# Substitutions in a minibinder against an Arcanobacterium (deoxy)nucleoside triphosphate pyrophosphohydrolase

The target is a (deoxy)nucleoside triphosphate pyrophosphohydrolase from Arcanobacterium.

Target sequence: MAGVESENDVSEKIIRVSGGIFYQAGKILAAQRASGRDLAEYWEFPGGKIEAGESGREALYRELKEELQVEAEIGEFFARSTYRYSFGTVILDTYFCAWRSGDWKLHVHKELRWLAISELLTLQWAPADVPIIEKLLQEDFSAGIY

Starting minibinder: MEKLSFREGLEIIKRILRVLESIVEDYQEAIEESSSEEEKERLRRKLVRIVKKLARAIVEVIRNIQ

Modelled complex:
Amino acid sequence: MAGVESENDVSEKIIRVSGGIFYQAGKILAAQRASGRDLAEYWEFPGGKIEAGESGREALYRELKEELQVEAEIGEFFARSTYRYSFGTVILDTYFCAWRSGDWKLHVHKELRWLAISELLTLQWAPADVPIIEKLLQEDFSAGIY
Amino acid sequence: MEKLSFREGLEIIKRILRVLESIVEDYQEAIEESSSEEEKERLRRKLVRIVKKLARAIVEVIRNIQ
């Protein structure tokens, strides 16, 4: 009989995050984090933490309105990334998003940039977001409607 | 793309190469696990397309080094 107690599970902080992938005219939206925060000035897919009682989709819709003043249709789940930072383990779920209204106001981010998928890695992305970019590089956007 | 110092450009190129390495390793594993020559060739063609995208990114970095 094997009983296992794990100290790591008790002390590990899990941070669940939703991120939005806007694909328009062959380009993906990247958002630069503000100065003075964890991962300051790193680039990320816009979004934020999933709060208690929210689905990942609900959190993403709320965060896009709060951070960018954009109303978006939250589409298909794309990919999940898990990354262990010193401040906690981030589980990032990403969804394709379609813009519906709003003017892309920068309430929290330093900059927004639209880049071709082949150009995304010229930015310094937060580590949790890099696996998402790797999967995006593998997508065949020429065959689909995105 | 913004202007880059030589050191900045090299750091970006290193980042691109690390991602390329990861993708090539994943594709090699998938090719070795495939049971059909048609699937292997499909995977190789897909890998070539990805490598071309990353090569363009590297060229663009070089063009912006001061």

All structures and binding outcomes described here come from computation, and none has been measured.

## Step 1: R to K at position 15

Changing R to K at position 15, in the binder's first helix, is expected to reduce affinity. R15 hydrogen-bonds to the backbone of target L121 and L123 and lies against L123 and Q124, whereas K15 keeps only the bond to L123. Lysine preserves the charge but lacks the broad guanidinium group, which probably lets arginine span this target loop.

Elsewhere, binder K53 gains a backbone hydrogen bond to target E139 and binder A57 meets target S118, while binder Y27 stops packing against target Q138. The starting design remains the template, the best design so far and the basis for the next substitution.

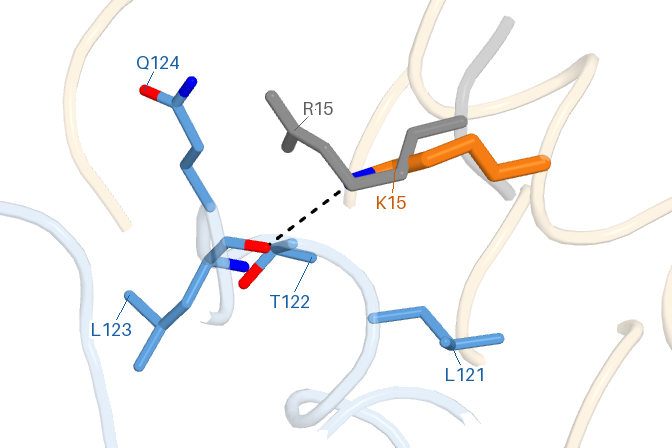
R to K at binder position 15, with the old side chain in gray, the new one in orange and target L121, T122, L123 and Q124 in blue. Only one of the repeated predictions is pictured each time, with dashes for its possible hydrogen bonds; some don't hold up in repeat predictions, and the text doesn't count them.

## Step 2: L to F at position 4

The substitution of L to F at position 4, in the binder's N-terminal loop, is expected to enhance affinity greatly. L4 has no consistent contact with the target, but F4 rests against target T122, and binder K53 also gains a hydrogen bond to the backbone of target E139. The larger, flat ring plausibly covers surface that leucine leaves exposed. F4 is carried forward in the new template.

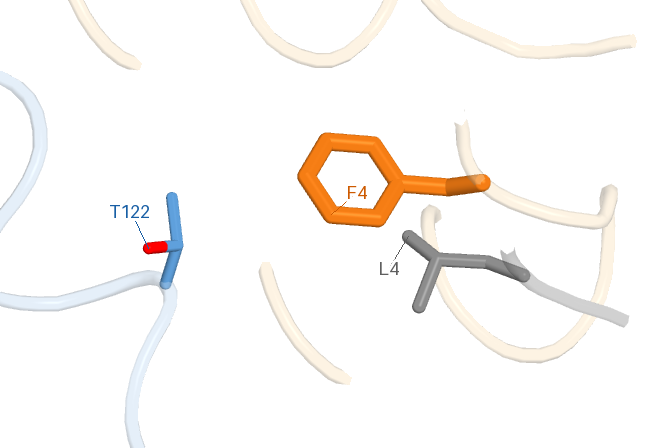
L to F at binder position 4, shown with target T122.

## Step 3: E to Y at position 2

With E to Y at position 2, in the same loop, affinity is expected to fall. E2 forms a salt bridge with R113, on a strand of the target. Y2 only leans against that arginine, which suggests that packing is a poor replacement for a polar bond here. The template keeps E2.

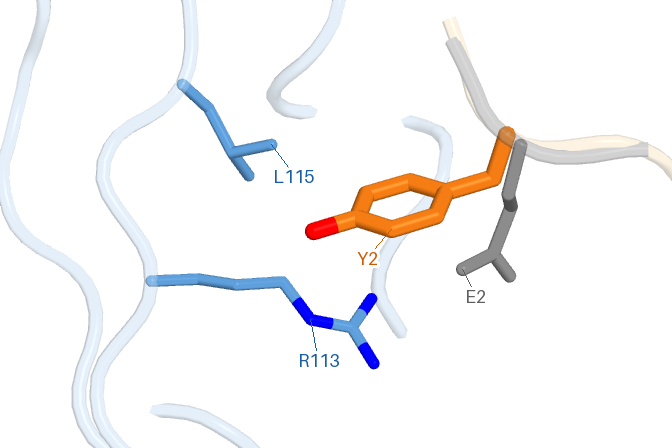
E to Y at binder position 2, near target R113 and L115.

## Step 4: Y to R at position 27

Y to R at position 27, in the first helix, is expected to lower affinity. Y27 both hydrogen-bonds to and packs against Q138, on a target helix. R27 retains the hydrogen bond without the packing, although binder I23 now contacts Q138. The ring therefore seems to contribute something that a flexible hydrogen-bond donor does not. Y27 stays.

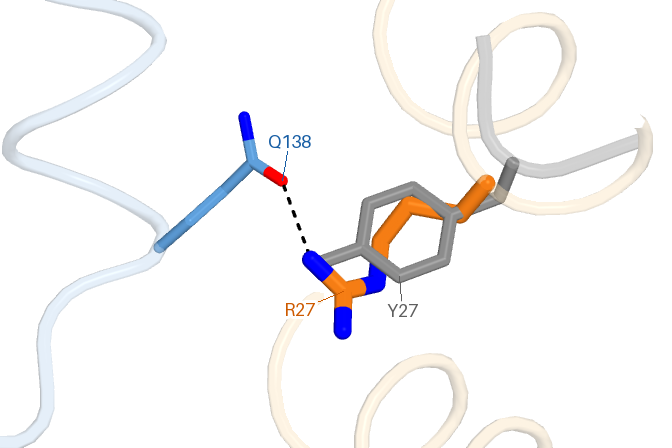
Y to R at binder position 27, beside target Q138.

## Step 5: E to W at position 2

A reduction in affinity is expected from E to W at position 2. The indole lies against target R113 and E119, but the salt bridge to R113 is gone. As with tyrosine, aromatic contact apparently fails to make up for the polar interaction, even when it extends to another residue. The template is unchanged.

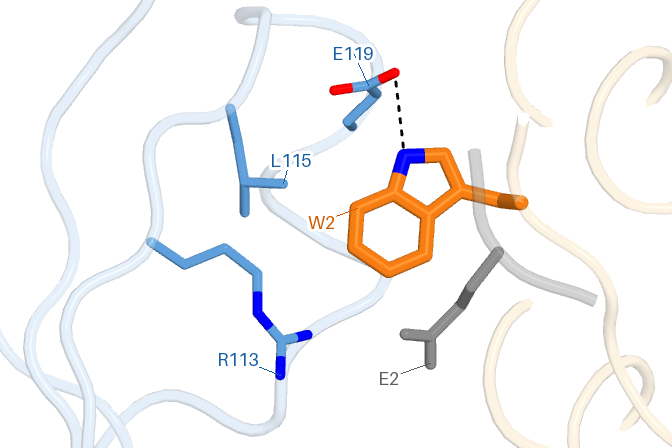
E to W at binder position 2, with target R113, L115 and E119.

## Step 6: E to Q at position 2

E to Q at position 2 is expected to leave affinity about the same. Glutamine has nearly the shape of glutamate, and its neutral amide hydrogen-bonds to target R113 in place of the salt bridge. This implies that a polar partner for R113 matters more than the negative charge itself. With no clear gain, the template retains E2.

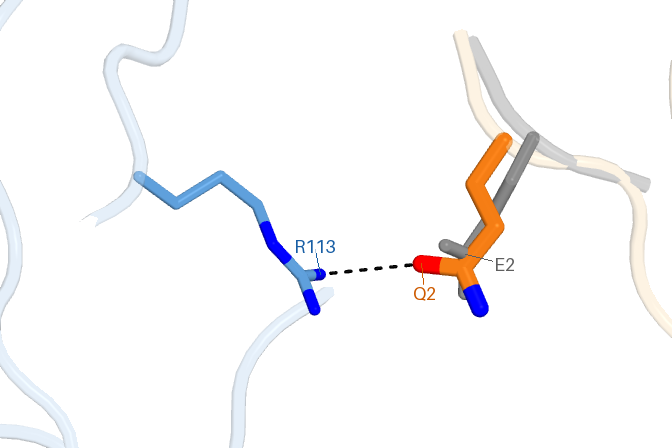
E to Q at binder position 2, next to target R113.

## Step 7: E to I at position 2

Affinity is expected to decrease with E to I at position 2. Isoleucine cannot offer target R113 a side-chain hydrogen bond, and it makes no lasting contact with the target. Binder K53 also loses its bond to the backbone of target E139. The result fits the pattern at position 2, where only the side chains that bond to R113 hold up, and E2 is kept.

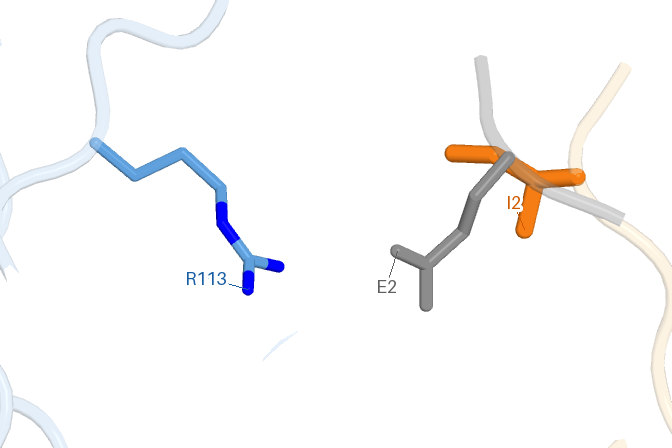
E to I at binder position 2, shown with target R113.

## Step 8: V to K at position 19

V to K at position 19, in the first helix, is expected to reduce affinity sharply. In the template, V19 sits against L121 on a target helix. The variant cannot be placed reliably on the target, so its contacts are unknown. A long, charged side chain may be hard to accommodate where a compact, nonpolar one meets leucine. V19 is retained.

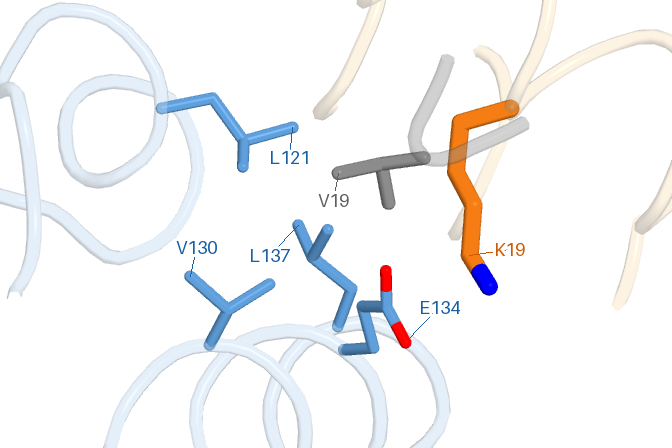
V to K at binder position 19, among target L121, V130, E134 and L137.

## Step 9: V to Q at position 61

For V to Q at position 61, in the binder's second helix, the expectation is a large reduction in affinity. Both V61 and Q61 only graze target T122, so the contacts do not explain the loss. The substitution is not adopted.

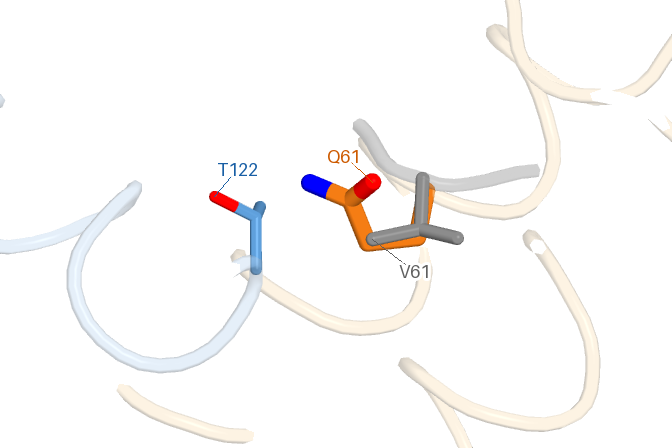
V to Q at binder position 61, near target T122.

## Step 10: Y to S at position 27

Substituting Y to S at position 27 is expected to reduce affinity markedly. The variant has no dependable binding arrangement to compare with that of Y27 on target Q138. Serine keeps a hydroxyl but is probably too short to deliver it to Q138, and it has no ring to pack. Together with the arginine result, this suggests that both reach and packing count. The template keeps Y27.

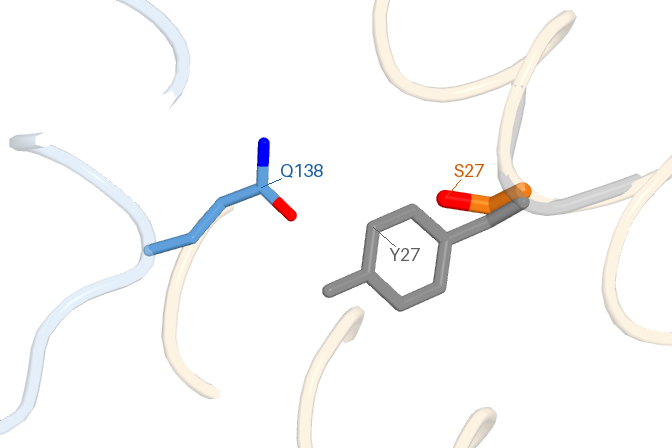
Y to S at binder position 27, with the variant overlaid on the earlier design's pose beside target Q138.

## Step 11: I to L at position 16

I to L at position 16, in the first helix, is expected to cause a steep drop in affinity. I16 contacts target L121, while the position of the leucine variant on the target is uncertain. The two side chains are equal in size and similarly nonpolar but branch at different carbons, so the fit may depend on exact shape. I16 remains in place.

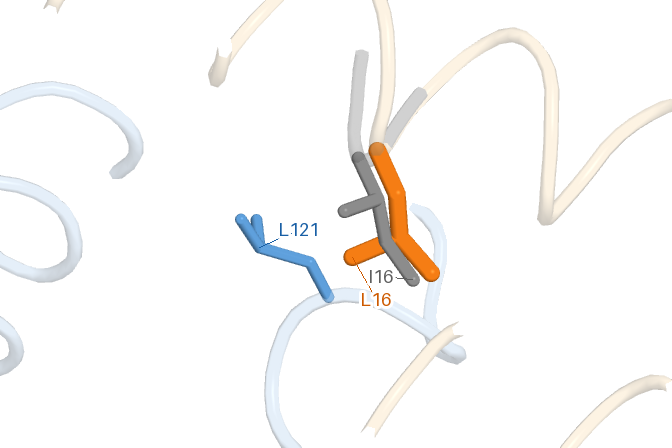
I to L at binder position 16, next to target L121.

## Step 12: K to F at position 53

With K to F at position 53, in the second helix, affinity is expected to be enhanced. K53 hydrogen-bonds to the backbone of target L137 and E139. F53 gives up those bonds and instead packs against target I117, S118 and L137, and binder R15 gains packing against target L121.

The ring lies between residues from separate helical segments of the target, on a largely nonpolar patch. Covering that patch is probably worth more than the hydrogen bonds of a flexible lysine. F53 joins F4 in the new template.

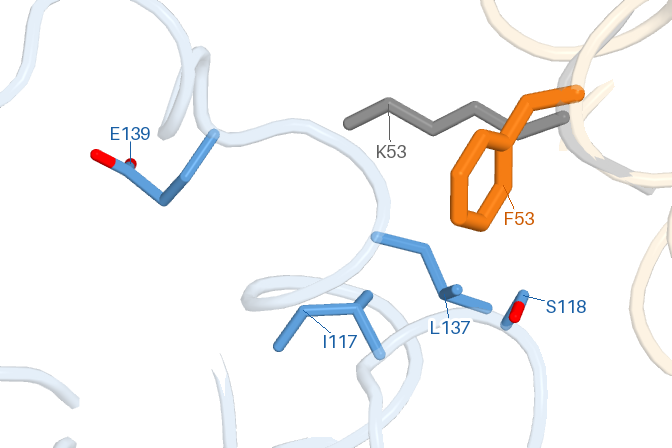
K to F at binder position 53, with target I117, S118, L137 and E139.

## Step 13: L to F at position 54

A large loss of affinity is expected from L to F at position 54, in the second helix. L54 rests on target L137, and the variant yields no trustworthy model of the complex. The ring may be too bulky for a space that leucine already fills, even though phenylalanine suits the neighbouring position. L54 is kept.

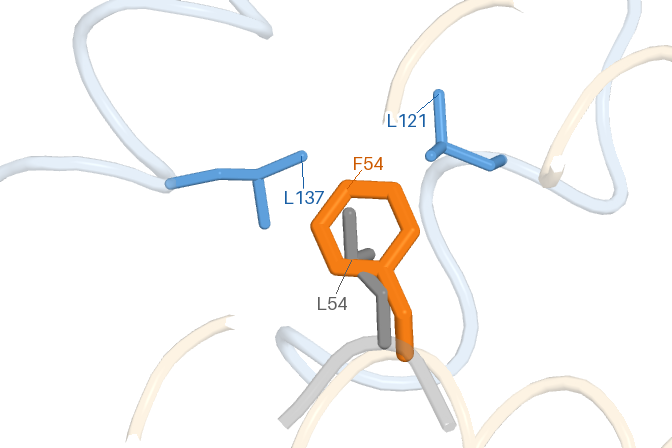
L to F at binder position 54, near target L121 and L137.

## Step 14: R to W at position 15

R to W at position 15 is expected to reduce affinity severely. In the current template, R15 hydrogen-bonds to the backbone of target L121 and lies along L121, L123 and Q124. How the tryptophan variant would sit is unresolved. A rigid, uncharged indole probably cannot reproduce arginine's combination of reach and backbone bonding. R15 stays.

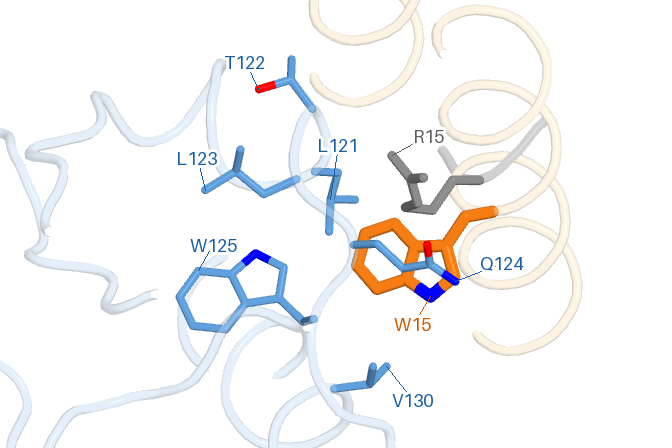
R to W at binder position 15, with target L121 to W125 and V130.

## Step 15: I to N at position 50

Affinity is expected to fall substantially with I to N at position 50, in the second helix. N50 contacts target Q138 just as I50 does, but other contacts change. Binder L54 loses its packing on target L137, and binder R15 loses its packing on target L121 while gaining a hydrogen bond to the L123 backbone. Asparagine is more polar and less favourable in a helix, and it may unsettle the nonpolar packing around it. The template retains I50.

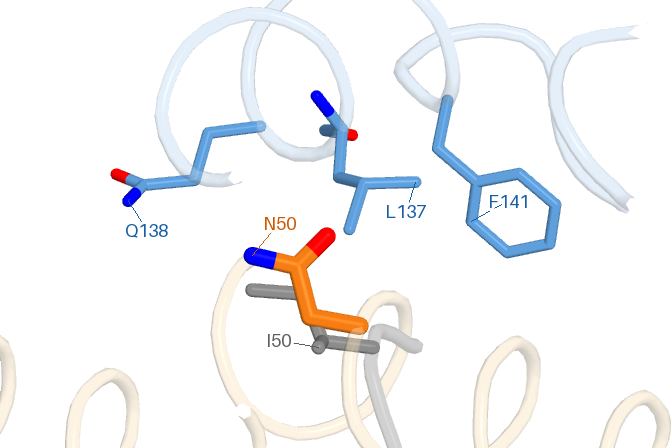
I to N at binder position 50, shown with target L137, Q138 and F141.

## Step 16: R to K at position 15

R to K at position 15, now made on the template containing F4 and F53, is expected to reduce affinity greatly. This time no reliable complex emerges, so it is unclear whether lysine keeps any of the contacts of R15 with target L121, L123 and Q124. The direction agrees with step 1 and supports the inference that positive charge alone is insufficient. R15 is again retained.

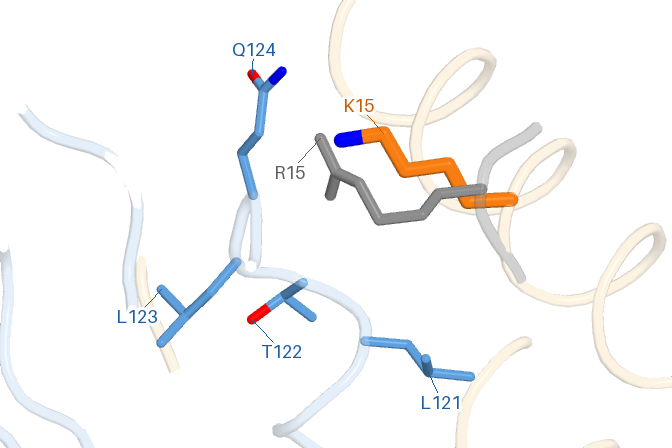
R to K at binder position 15, beside target L121, T122, L123 and Q124.

## Step 17: V to L at position 19

The substitution of V to L at position 19 is expected to lower affinity considerably. Leucine preserves the nonpolar character that V19 presents to target L121, yet the placement of this variant is also in doubt. Since lysine and leucine are both longer than valine, limited room is a more consistent explanation than charge alone. The template keeps V19.

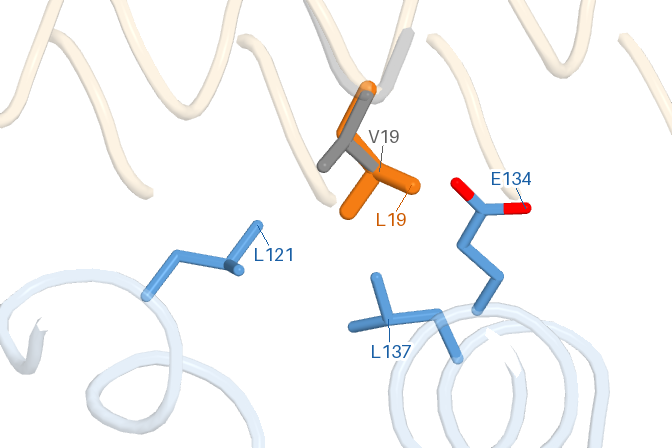
V to L at binder position 19, with the variant superimposed on the earlier design's pose near target L121, E134 and L137.

## Step 18: K to A at position 46

K to A at position 46, in the second helix, is expected to bring a major reduction in affinity. K46 lies against target Q138, and the alanine variant has no well-defined position on the target. A methyl group is probably too short to maintain that contact, although this substitution cannot separate the loss of length from the loss of charge. K46 is kept.

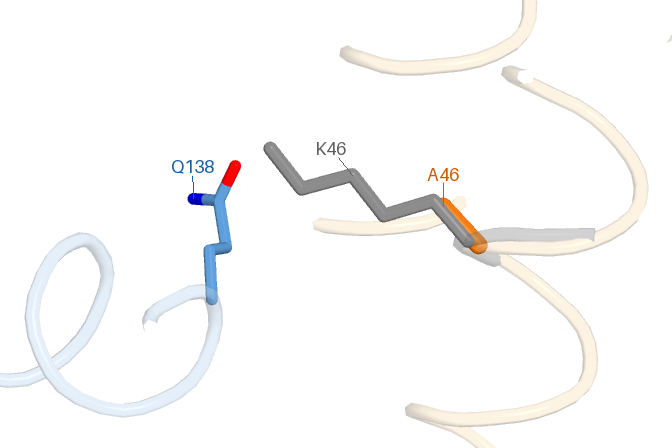
K to A at binder position 46, with the variant laid over the earlier design's pose beside target Q138.

## The resulting design

The best design overall is the template from step 12, which carries L to F at position 4 and K to F at position 53. Its interface is modelled with confidence, and its affinity is expected to be much higher than that of the starting design.

Final minibinder: MEKFSFREGLEIIKRILRVLESIVEDYQEAIEESSSEEEKERLRRKLVRIVKFLARAIVEVIRNIQ

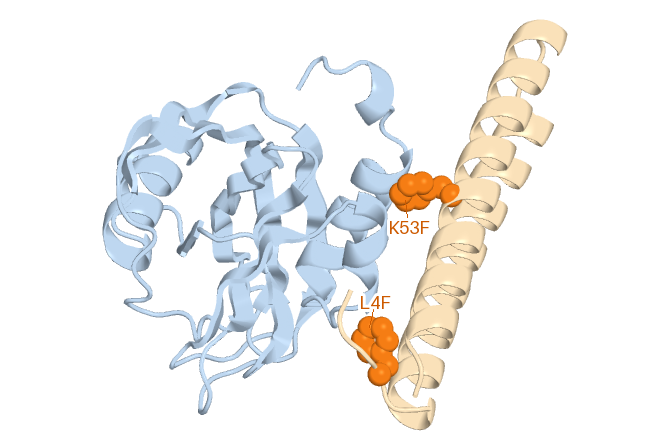
The final complex, with the target in pale blue, the binder in pale orange and the side chains that differ from the start as orange spheres.

## What the predictions favor against this target

The predictions favor closely fitted nonpolar side chains over the target's helical surface. Binder F4 and I12 cover target T122, I16 and V19 meet L121, and L54 rests on L137, while F53 spans I117, S118 and L137. Phenylalanine is favored at positions 4 and 53, where it adds packing that the original residue lacks. Positions 16, 19 and 54 appear to need their existing shapes, since even conservative nonpolar replacements bring large predicted losses.

Polar contacts need particular side chains. Position 15 favors arginine, which bonds to the backbone of target L121 and packs along the adjoining loop. Position 2 favors a hydrogen-bond acceptor for target R113, with glutamate and glutamine about equal. Target Q138 is best served by tyrosine at binder position 27, which both bonds and packs, together with the long K46 and the nonpolar I50.

The models argue against aromatic or aliphatic replacements at position 2, lysine or tryptophan at 15, longer side chains at 19, arginine or serine at 27, alanine at 46 and asparagine at 50. They also favor valine over glutamine at 61, for reasons the contacts do not reveal. Binder D26 lies close to the like-charged target E134 in the final model, but no step tests whether this is costly. Overall, the predictions favor adding aromatic contact with uncovered target surface while preserving the existing close packing and the polar contacts at binder positions 2, 15 and 27.